# Nanobody substitutions against a ChrR-like cupin domain-containing protein

Target, a ChrR-like cupin domain-containing protein from Acidobacteriota: MFDFSTIEWRETRHNGVFLNILRRDEKTCGATVFIRMQPGCGYPAHLHVGVEEVLILQGGYRDSNGEHRAGDYIINEAGSAHNPIALEGEDCIMFAIAHEGIERIEAKIINQNPE

Starting nanobody, numbered sequentially along the chain: EVQLVESGGGLVQPGGSLRLSCAASGFTISDYPVSWVRQAPGKGLEWIGRIETDGSTKYNPSLKSLVTISRDNSKNTLYLQMNSLRAEDTATYYCARLDEDEDSKTGLYTYALKYWGQGTTVTVSS

The predicted pose of the binder on its target:
Amino acid sequence: MFDFSTIEWRETRHNGVFLNILRRDEKTCGATVFIRMQPGCGYPAHLHVGVEEVLILQGGYRDSNGEHRAGDYIINEAGSAHNPIALEGEDCIMFAIAHEGIERIEAKIINQNPE
Amino acid sequence: EVQLVESGGGLVQPGGSLRLSCAASGFTISDYPVSWVRQAPGKGLEWIGRIETDGSTKYNPSLKSLVTISRDNSKNTLYLQMNSLRAEDTATYYCARLDEDEDSKTGLYTYALKYWGQGTTVTVSS
Repeated sequence: MFDFSTIEWRETRHNGVFLNILRRDEKTCGATVFIRMQPGCGYPAHLHVGVEEVLILQGGYRDSNGEHRAGDYIINEAGSAHNPIALEGEDCIMFAIAHEGIERIEAKIINQNPE
Repeated sequence: EVQLVESGGGLVQPGGSLRLSCAASGFTISDYPVSWVRQAPGKGLEWIGRIETDGSTKYNPSLKSLVTISRDNSKNTLYLQMNSLRAEDTATYYCARLDEDEDSKTGLYTYALKYWGQGTTVTVSS
């Protein structure tokens, strides 16, 4: 029913992850986006500064809360973190509103002498 | 060399208070936004809040009434004051320096949590 071929996908620097930004709010860092993730690929681990709303339109993804598939409406609470990985099969396509943006989690650099 | 060292964790009774410290070296604490983040046993990371370079703060709404982030620039140190502690606040607490992300203008991120301390453990138990 939905024709995703009309979306002008921008390749992100993350393998297999594509983005189309519909709206960006510079003041809040909020954004409304389409995201496409190829099977086995995913958006890197990140923290949700504000609430994030997600409607999955095709395929699905897995994270620490389980598997989520087309037709699912998901709320990622402010302050939560996850690392979604697209399920096998079709590309995972979702519509998302990140109300106050997200912060990327980079590998930790741990002080080996914590005293 | 950039380092962050958390301290002040320990055992505390429910309803108690605790102040955690995050000592910075290799950079000036007021030049970067810095976040507090925690991880309860067996759980994912949870954002607590952030202090900006100008000293303003932003908090996770679910924790806002329990926590206060402050900074002492003369000691190059960040603090997390926690009050009315509950068993669910048992976690390892980290501070992390935020650097501007490479995609800050064209992607979804403004910041990346790039440099982390080793964490300090808080246990809330009777």

All structures and binding effects here are computed predictions, so experiments could give different results.

## Design 1: p.Leu113Asp

Binder Leu113, in CDR3, rests against target Leu47 and forms backbone hydrogen bonds with target Arg104 and Glu106. Aspartate is predicted to diminish binding, so the starting sequence remains the current lead. The complex cannot be modelled reliably, but a negative charge plausibly suits this leucine contact poorly.

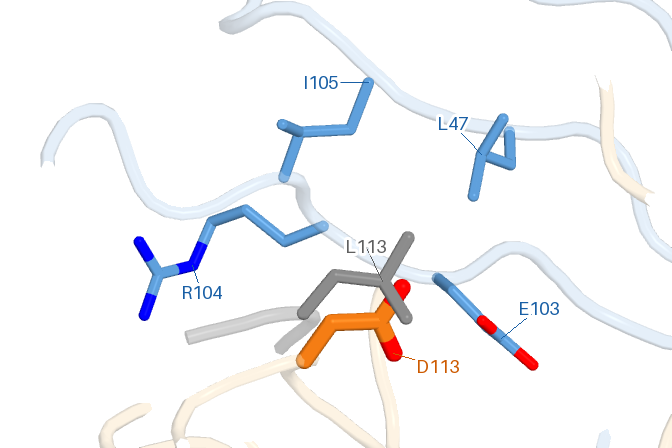
p.Leu113Asp near target Leu47, Glu103, Arg104 and Ile105, with the old side chain gray, the new one orange and target residues blue. Each close-up shows one of several predicted models, with close polar atoms joined by dashes; the text goes by what most predictions agree on, which may be fewer bonds.

## Design 2: p.Thr106Ser + p.Gly107Arg + p.Ala112Val

In CDR3, Thr106 and Gly107 hydrogen-bond through their backbones to target Arg10 and Arg24 respectively, while Ala112 touches target Arg104. The predicted gain is large, and this design becomes the current lead.

Ser106 pairs its backbone with target Glu11 and contacts Thr12 and Leu19. The larger Val112 also reaches target Glu106, while Arg107 keeps its backbone bond despite approaching positively charged target Arg10. Binder Ser35 and Trp47 gain hydrogen bonds to target Glu103. A closer overall fit may be responsible, though no single substitution can be credited.

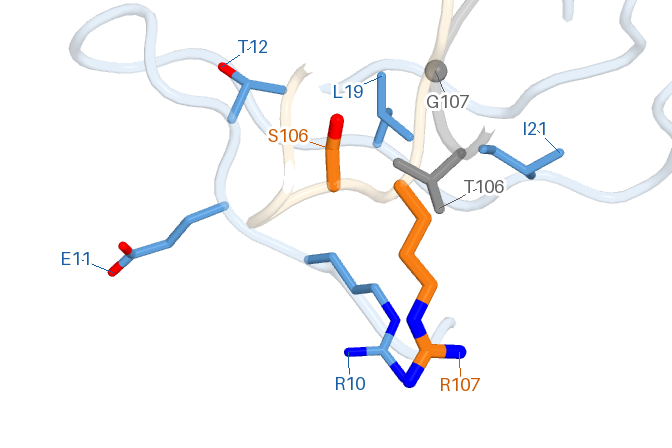
p.Thr106Ser and p.Gly107Arg near target Arg10, Glu11 and Thr12, with the old binder overlaid on the new pose.

## Design 3: p.Arg50Lys + p.Ser106Asp + p.Tyr109Phe

Binder Arg50, in CDR2, forms a salt bridge with target Glu103. Ser106 bonds to target Glu11, and CDR3's Tyr109 only grazes target Arg24. Predicted binding is weaker than for the current lead.

Lys50 keeps the bridge, Asp106 bonds to target Tyr43, and Phe109 makes broad contact around that tyrosine. However, binder Ser35 and Trp47 lose their bonds to target Glu103, which may outweigh the added packing.

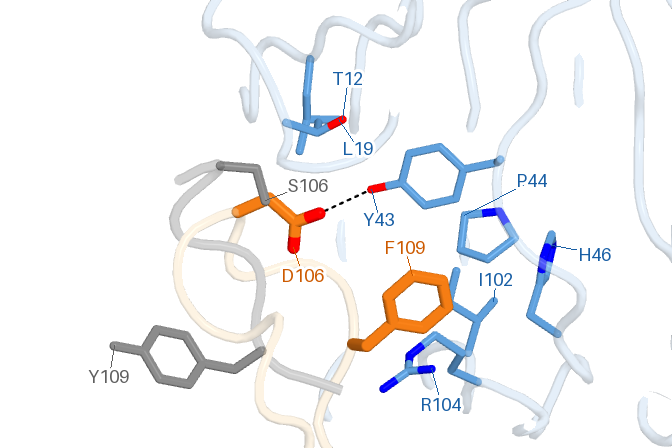
p.Tyr109Phe and p.Ser106Asp near target Tyr43, Pro44 and His46, with the old binder overlaid.

## Design 4: p.Leu113Gln

In the current lead, Leu113 lies against target Leu47 and Glu103. Glutamine brings a large predicted loss. It keeps the backbone bonds and adds a hydrogen bond to target Glu103, but neither it nor binder Val37 now touches target Leu47. As with aspartate, a polar group seems a poor replacement for leucine's hydrophobic surface.

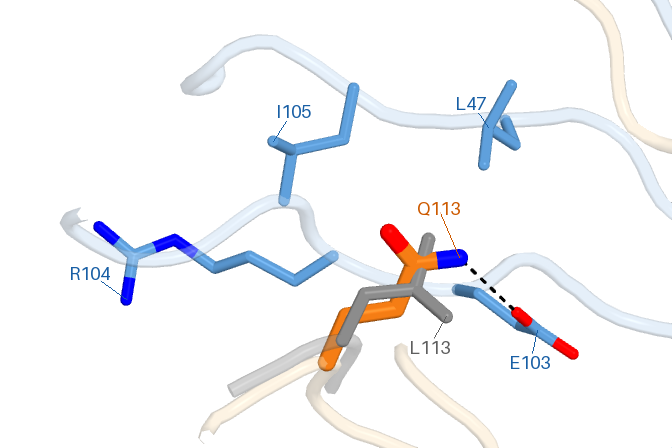
p.Leu113Gln beside target Leu47, Glu103 and Arg104.

## Design 5: p.Asp103Pro + p.Ser106Met + p.Arg107Tyr

Binder Asp103, in CDR3, hydrogen-bonds to the backbone of target Arg13, while Ser106 and Arg107 bond to target Glu11 and Arg24. This design is predicted to bind far worse.

The binder shifts, Pro103 has no lasting contact, and Met106 lies against target Arg10 and Ile21. Tyr107 keeps its backbone bond. Lost hydrogen bonds to the target's Glu11–Arg13 loop and Glu103 may contribute.

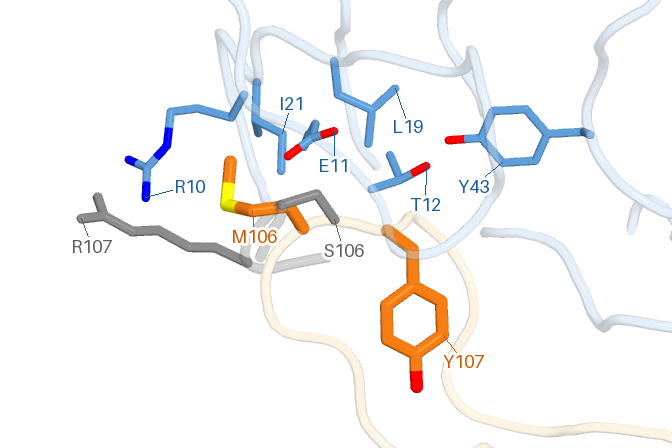
p.Ser106Met and p.Arg107Tyr near target Arg10, Glu11 and Ile21.

## Design 6: p.Ser35Thr + p.Glu102Arg + p.Leu113Phe

Binder Ser35, in CDR1, and Leu113 both contact target Glu103, and the backbone of CDR3's Glu102 bonds to target Arg13. Together the substitutions are predicted to diminish binding sharply. No dependable binding geometry emerges, so contacts cannot explain the result, although crowding around target Glu103 is possible.

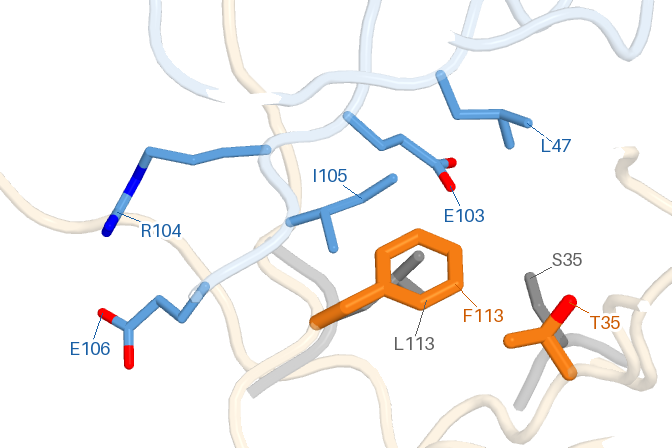
p.Leu113Phe and p.Ser35Thr near target Leu47 and Glu103.

## Design 7: p.Ser35Tyr + p.Lys105Trp + p.Arg107Asp

Ser35 bonds to target Glu103, CDR3's Lys105 forms a salt bridge with target Glu11, and Arg107 bonds to target Arg24. Predicted binding is much weaker.

In a shifted pose, Tyr35 still bonds to target Glu103, Trp105 finds no stable partner, and Asp107 pairs with target Arg13. Binder Trp47 loses its contact with target Val49 and its bond to Glu103, suggesting that the framework is displaced.

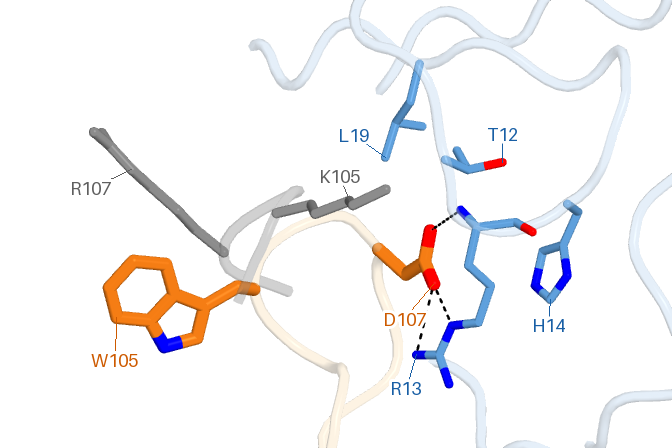
p.Arg107Asp and p.Lys105Trp near target Thr12, Arg13 and His14, with the old binder overlaid.

## Design 8: p.Ser106Asp + p.Arg107Gln + p.Val112Thr

Ser106 bonds to target Glu11, Arg107 sits near target Arg10, and Val112 touches target Arg104 and Glu106. Predicted binding is essentially unchanged, and the current lead stays.

Asp106 forms a salt bridge with target Arg10, Gln107 bonds to target Tyr43, and Thr112 keeps the contacts of the similarly shaped valine. Better charge matching may offset lost framework contacts with target Leu47 and Glu103.

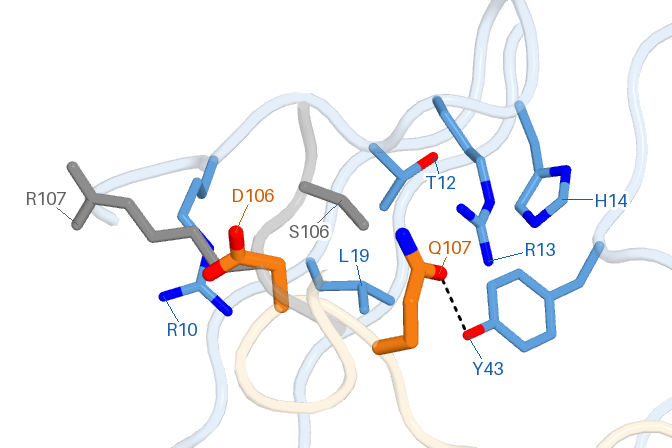
p.Arg107Gln and p.Ser106Asp near target Arg10, Thr12 and Tyr43, with the old binder overlaid.

## Design 9: p.Lys105Gln

Binder Lys105 pairs its charge with target Glu11. The glutamine design is predicted to bind about equally well and is not carried forward. Gln105 touches target Arg10, and binder Ser106 trades its bond with target Glu11 for one with Tyr43. The lysine's salt bridge appears dispensable, perhaps because CDR3 finds alternative contacts.

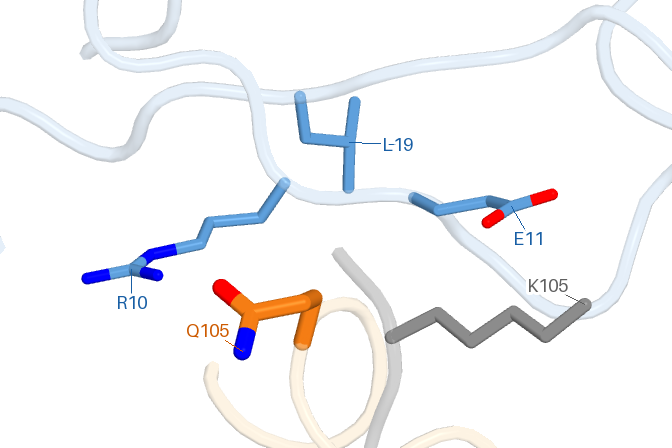
p.Lys105Gln near target Arg10, Glu11 and Leu19, with the old binder overlaid.

## Design 10: p.Glu102Ala + p.Asp103Glu + p.Tyr109Ala

Binder Glu102 and Asp103 hydrogen-bond to target Arg13, while Tyr109 brushes target Arg24. Predicted binding holds steady, leaving the current lead in place. Ala102 has no persistent contact, binder Glu103 still touches target Arg13, and Ala109 meets target Ile102. The two side chains cut back to alanine probably contribute little.

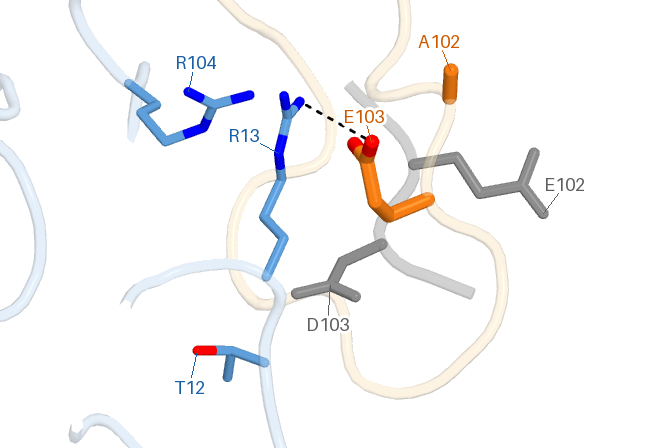
p.Asp103Glu and p.Glu102Ala near target Thr12, Arg13 and Arg104.

## Design 11: p.Leu98Asn

Binder Leu98, at the base of CDR3, rests against target Glu103. Asparagine gives a predicted loss. It hydrogen-bonds to that glutamate, but binder Ser35 and Trp47 stop doing so. The new polar group may disrupt an existing network worth more than the bond it adds.

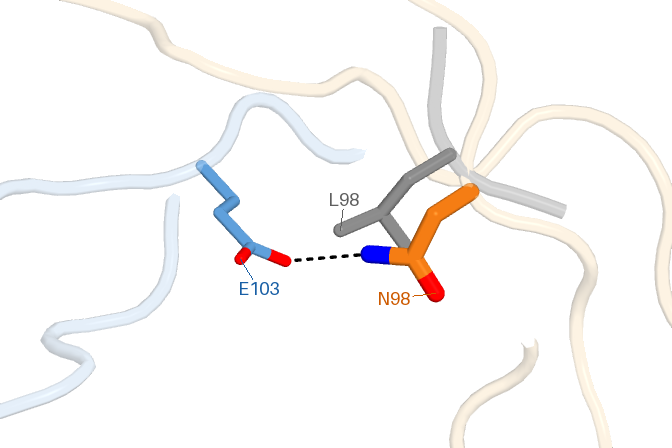
p.Leu98Asn beside target Glu103.

## Design 12: p.Leu108Glu

Binder Leu108, in CDR3, contacts target Leu19, Ile21 and Tyr43. Glutamate is predicted to boost binding, making this design the current lead.

Glu108 still lies against target Leu19 and Tyr43 and now hydrogen-bonds to the tyrosine, while binder Thr110 gains a bond to target Arg104. Glutamate's methylene groups probably preserve enough packing while its carboxylate adds a polar interaction.

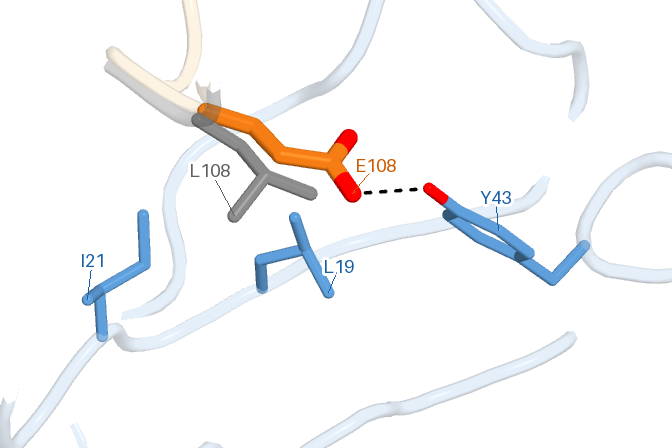
p.Leu108Glu beside target Leu19, Ile21 and Tyr43.

## Design 13: p.Arg50Lys + p.Leu98Val + p.Val112Tyr

Arg50 and Leu98 both engage target Glu103, and Val112 touches target Arg104 and Glu106. Against the current lead, the predicted loss is large.

Lys50 and Val98 keep their contacts, but Tyr112 loses target Glu106, and binder Trp47 disengages from target Glu103. Altered side-chain shapes may loosen the fit along this target strand.

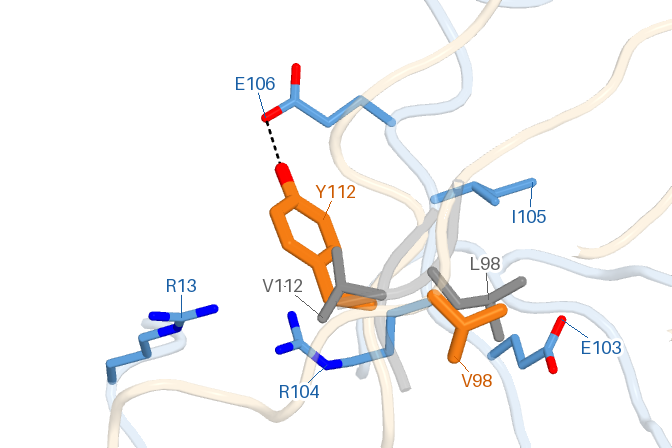
p.Val112Tyr and p.Leu98Val near target Glu103, Arg104 and Glu106.

## Design 14: p.Ser35Tyr

Binder Ser35 hydrogen-bonds to target Glu103. With tyrosine as the only substitution, the design is predicted to bind far worse. Its placement on the target is too uncertain to assign contacts. The ring probably needs more room than the current pose allows, which would also fit the shift in design 7.

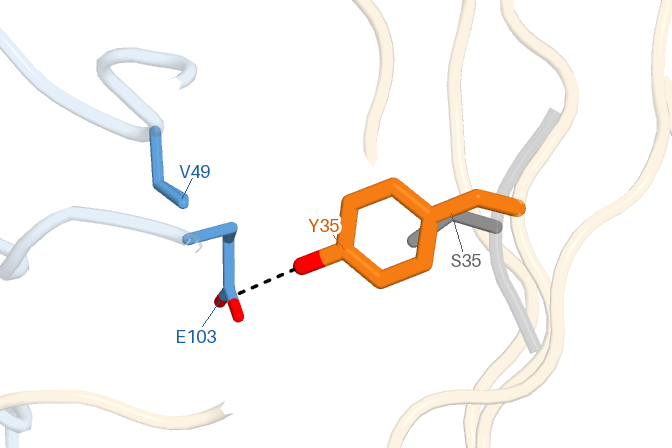
p.Ser35Tyr near target Val49 and Glu103.

## Design 15: p.Glu102Asp

In the current lead, Glu102 makes only marginal contact with target Arg13. Shortening it leaves predicted binding about the same, and the substitution is not kept. Asp102 bonds to that arginine through its backbone, so side-chain length probably matters little here.

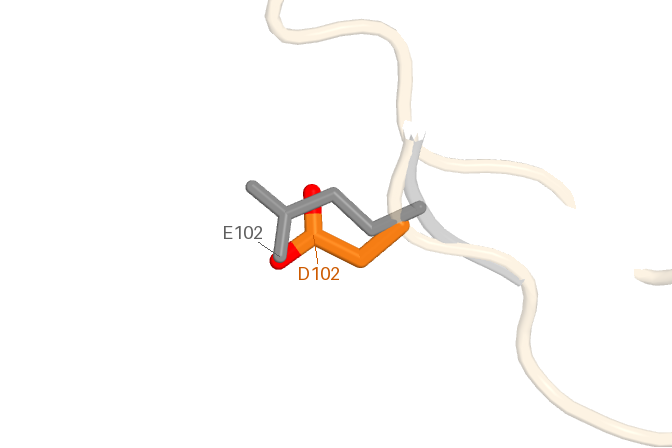
p.Glu102Asp, with no target residue near enough to show.

## Design 16: p.Lys105Tyr + p.Ser106Lys + p.Glu108Tyr

Lys105 and Ser106 engage target Glu11, while Glu108 bonds to target Tyr43. The combination is predicted to diminish binding.

Tyr105 lies against target Arg10, Leu19 and Ile21, Lys106 takes over the bond to target Tyr43, and Tyr108 moves to target Glu26. Binder Thr110 loses its bond to target Arg104. The rearranged loop apparently fails to repay the contacts it gives up.

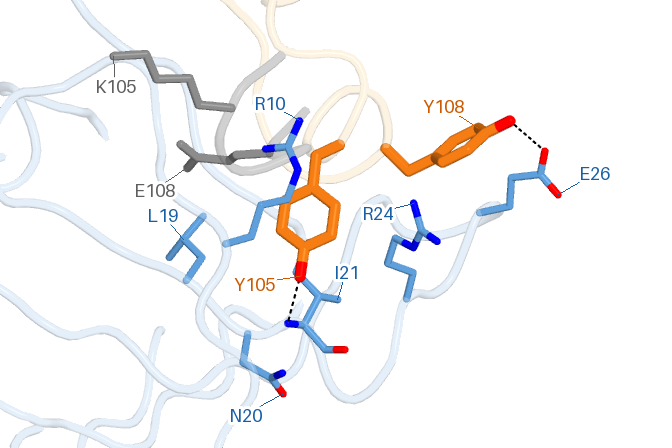
p.Glu108Tyr and p.Lys105Tyr near target Arg10, Ile21 and Glu26, with the old binder overlaid.

## What the predictions favor

Design 12 is the best overall. It carries p.Thr106Ser + p.Gly107Arg + p.Leu108Glu + p.Ala112Val and is predicted to bind far better than the starting nanobody, with a confidently modelled interface.

Final sequence: EVQLVESGGGLVQPGGSLRLSCAASGFTISDYPVSWVRQAPGKGLEWIGRIETDGSTKYNPSLKSLVTISRDNSKNTLYLQMNSLRAEDTATYYCARLDEDEDSKSREYTYVLKYWGQGTTVTVSS

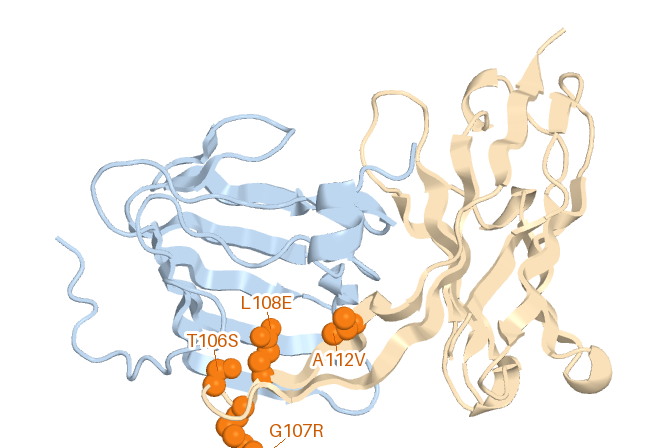
The final complex, with the target pale blue, the binder pale orange and substituted side chains as orange spheres.

The predictions favor a binder that closely surrounds target Glu103. Binder Ser35 and Trp47 supply hydrogen bonds, Arg50 a positive charge, and Leu98 and Leu113 hydrophobic packing. Next to this cluster, binder Tyr111 and Leu113 pair their backbones with target Arg104, and a compact valine or threonine fits at position 112.

Facing target Leu19 and Tyr43, binder position 108 favors glutamate, which can both pack and hydrogen-bond, over leucine. Binder positions 102 and 105 tolerate modest polar changes, and 106 and 107 accept either serine with arginine or aspartate with glutamine, though these were seen only alongside other substitutions.

The predictions argue most directly against tyrosine at binder position 35 and polar replacements for Leu98 or Leu113, even where these offer target Glu103 a new hydrogen bond.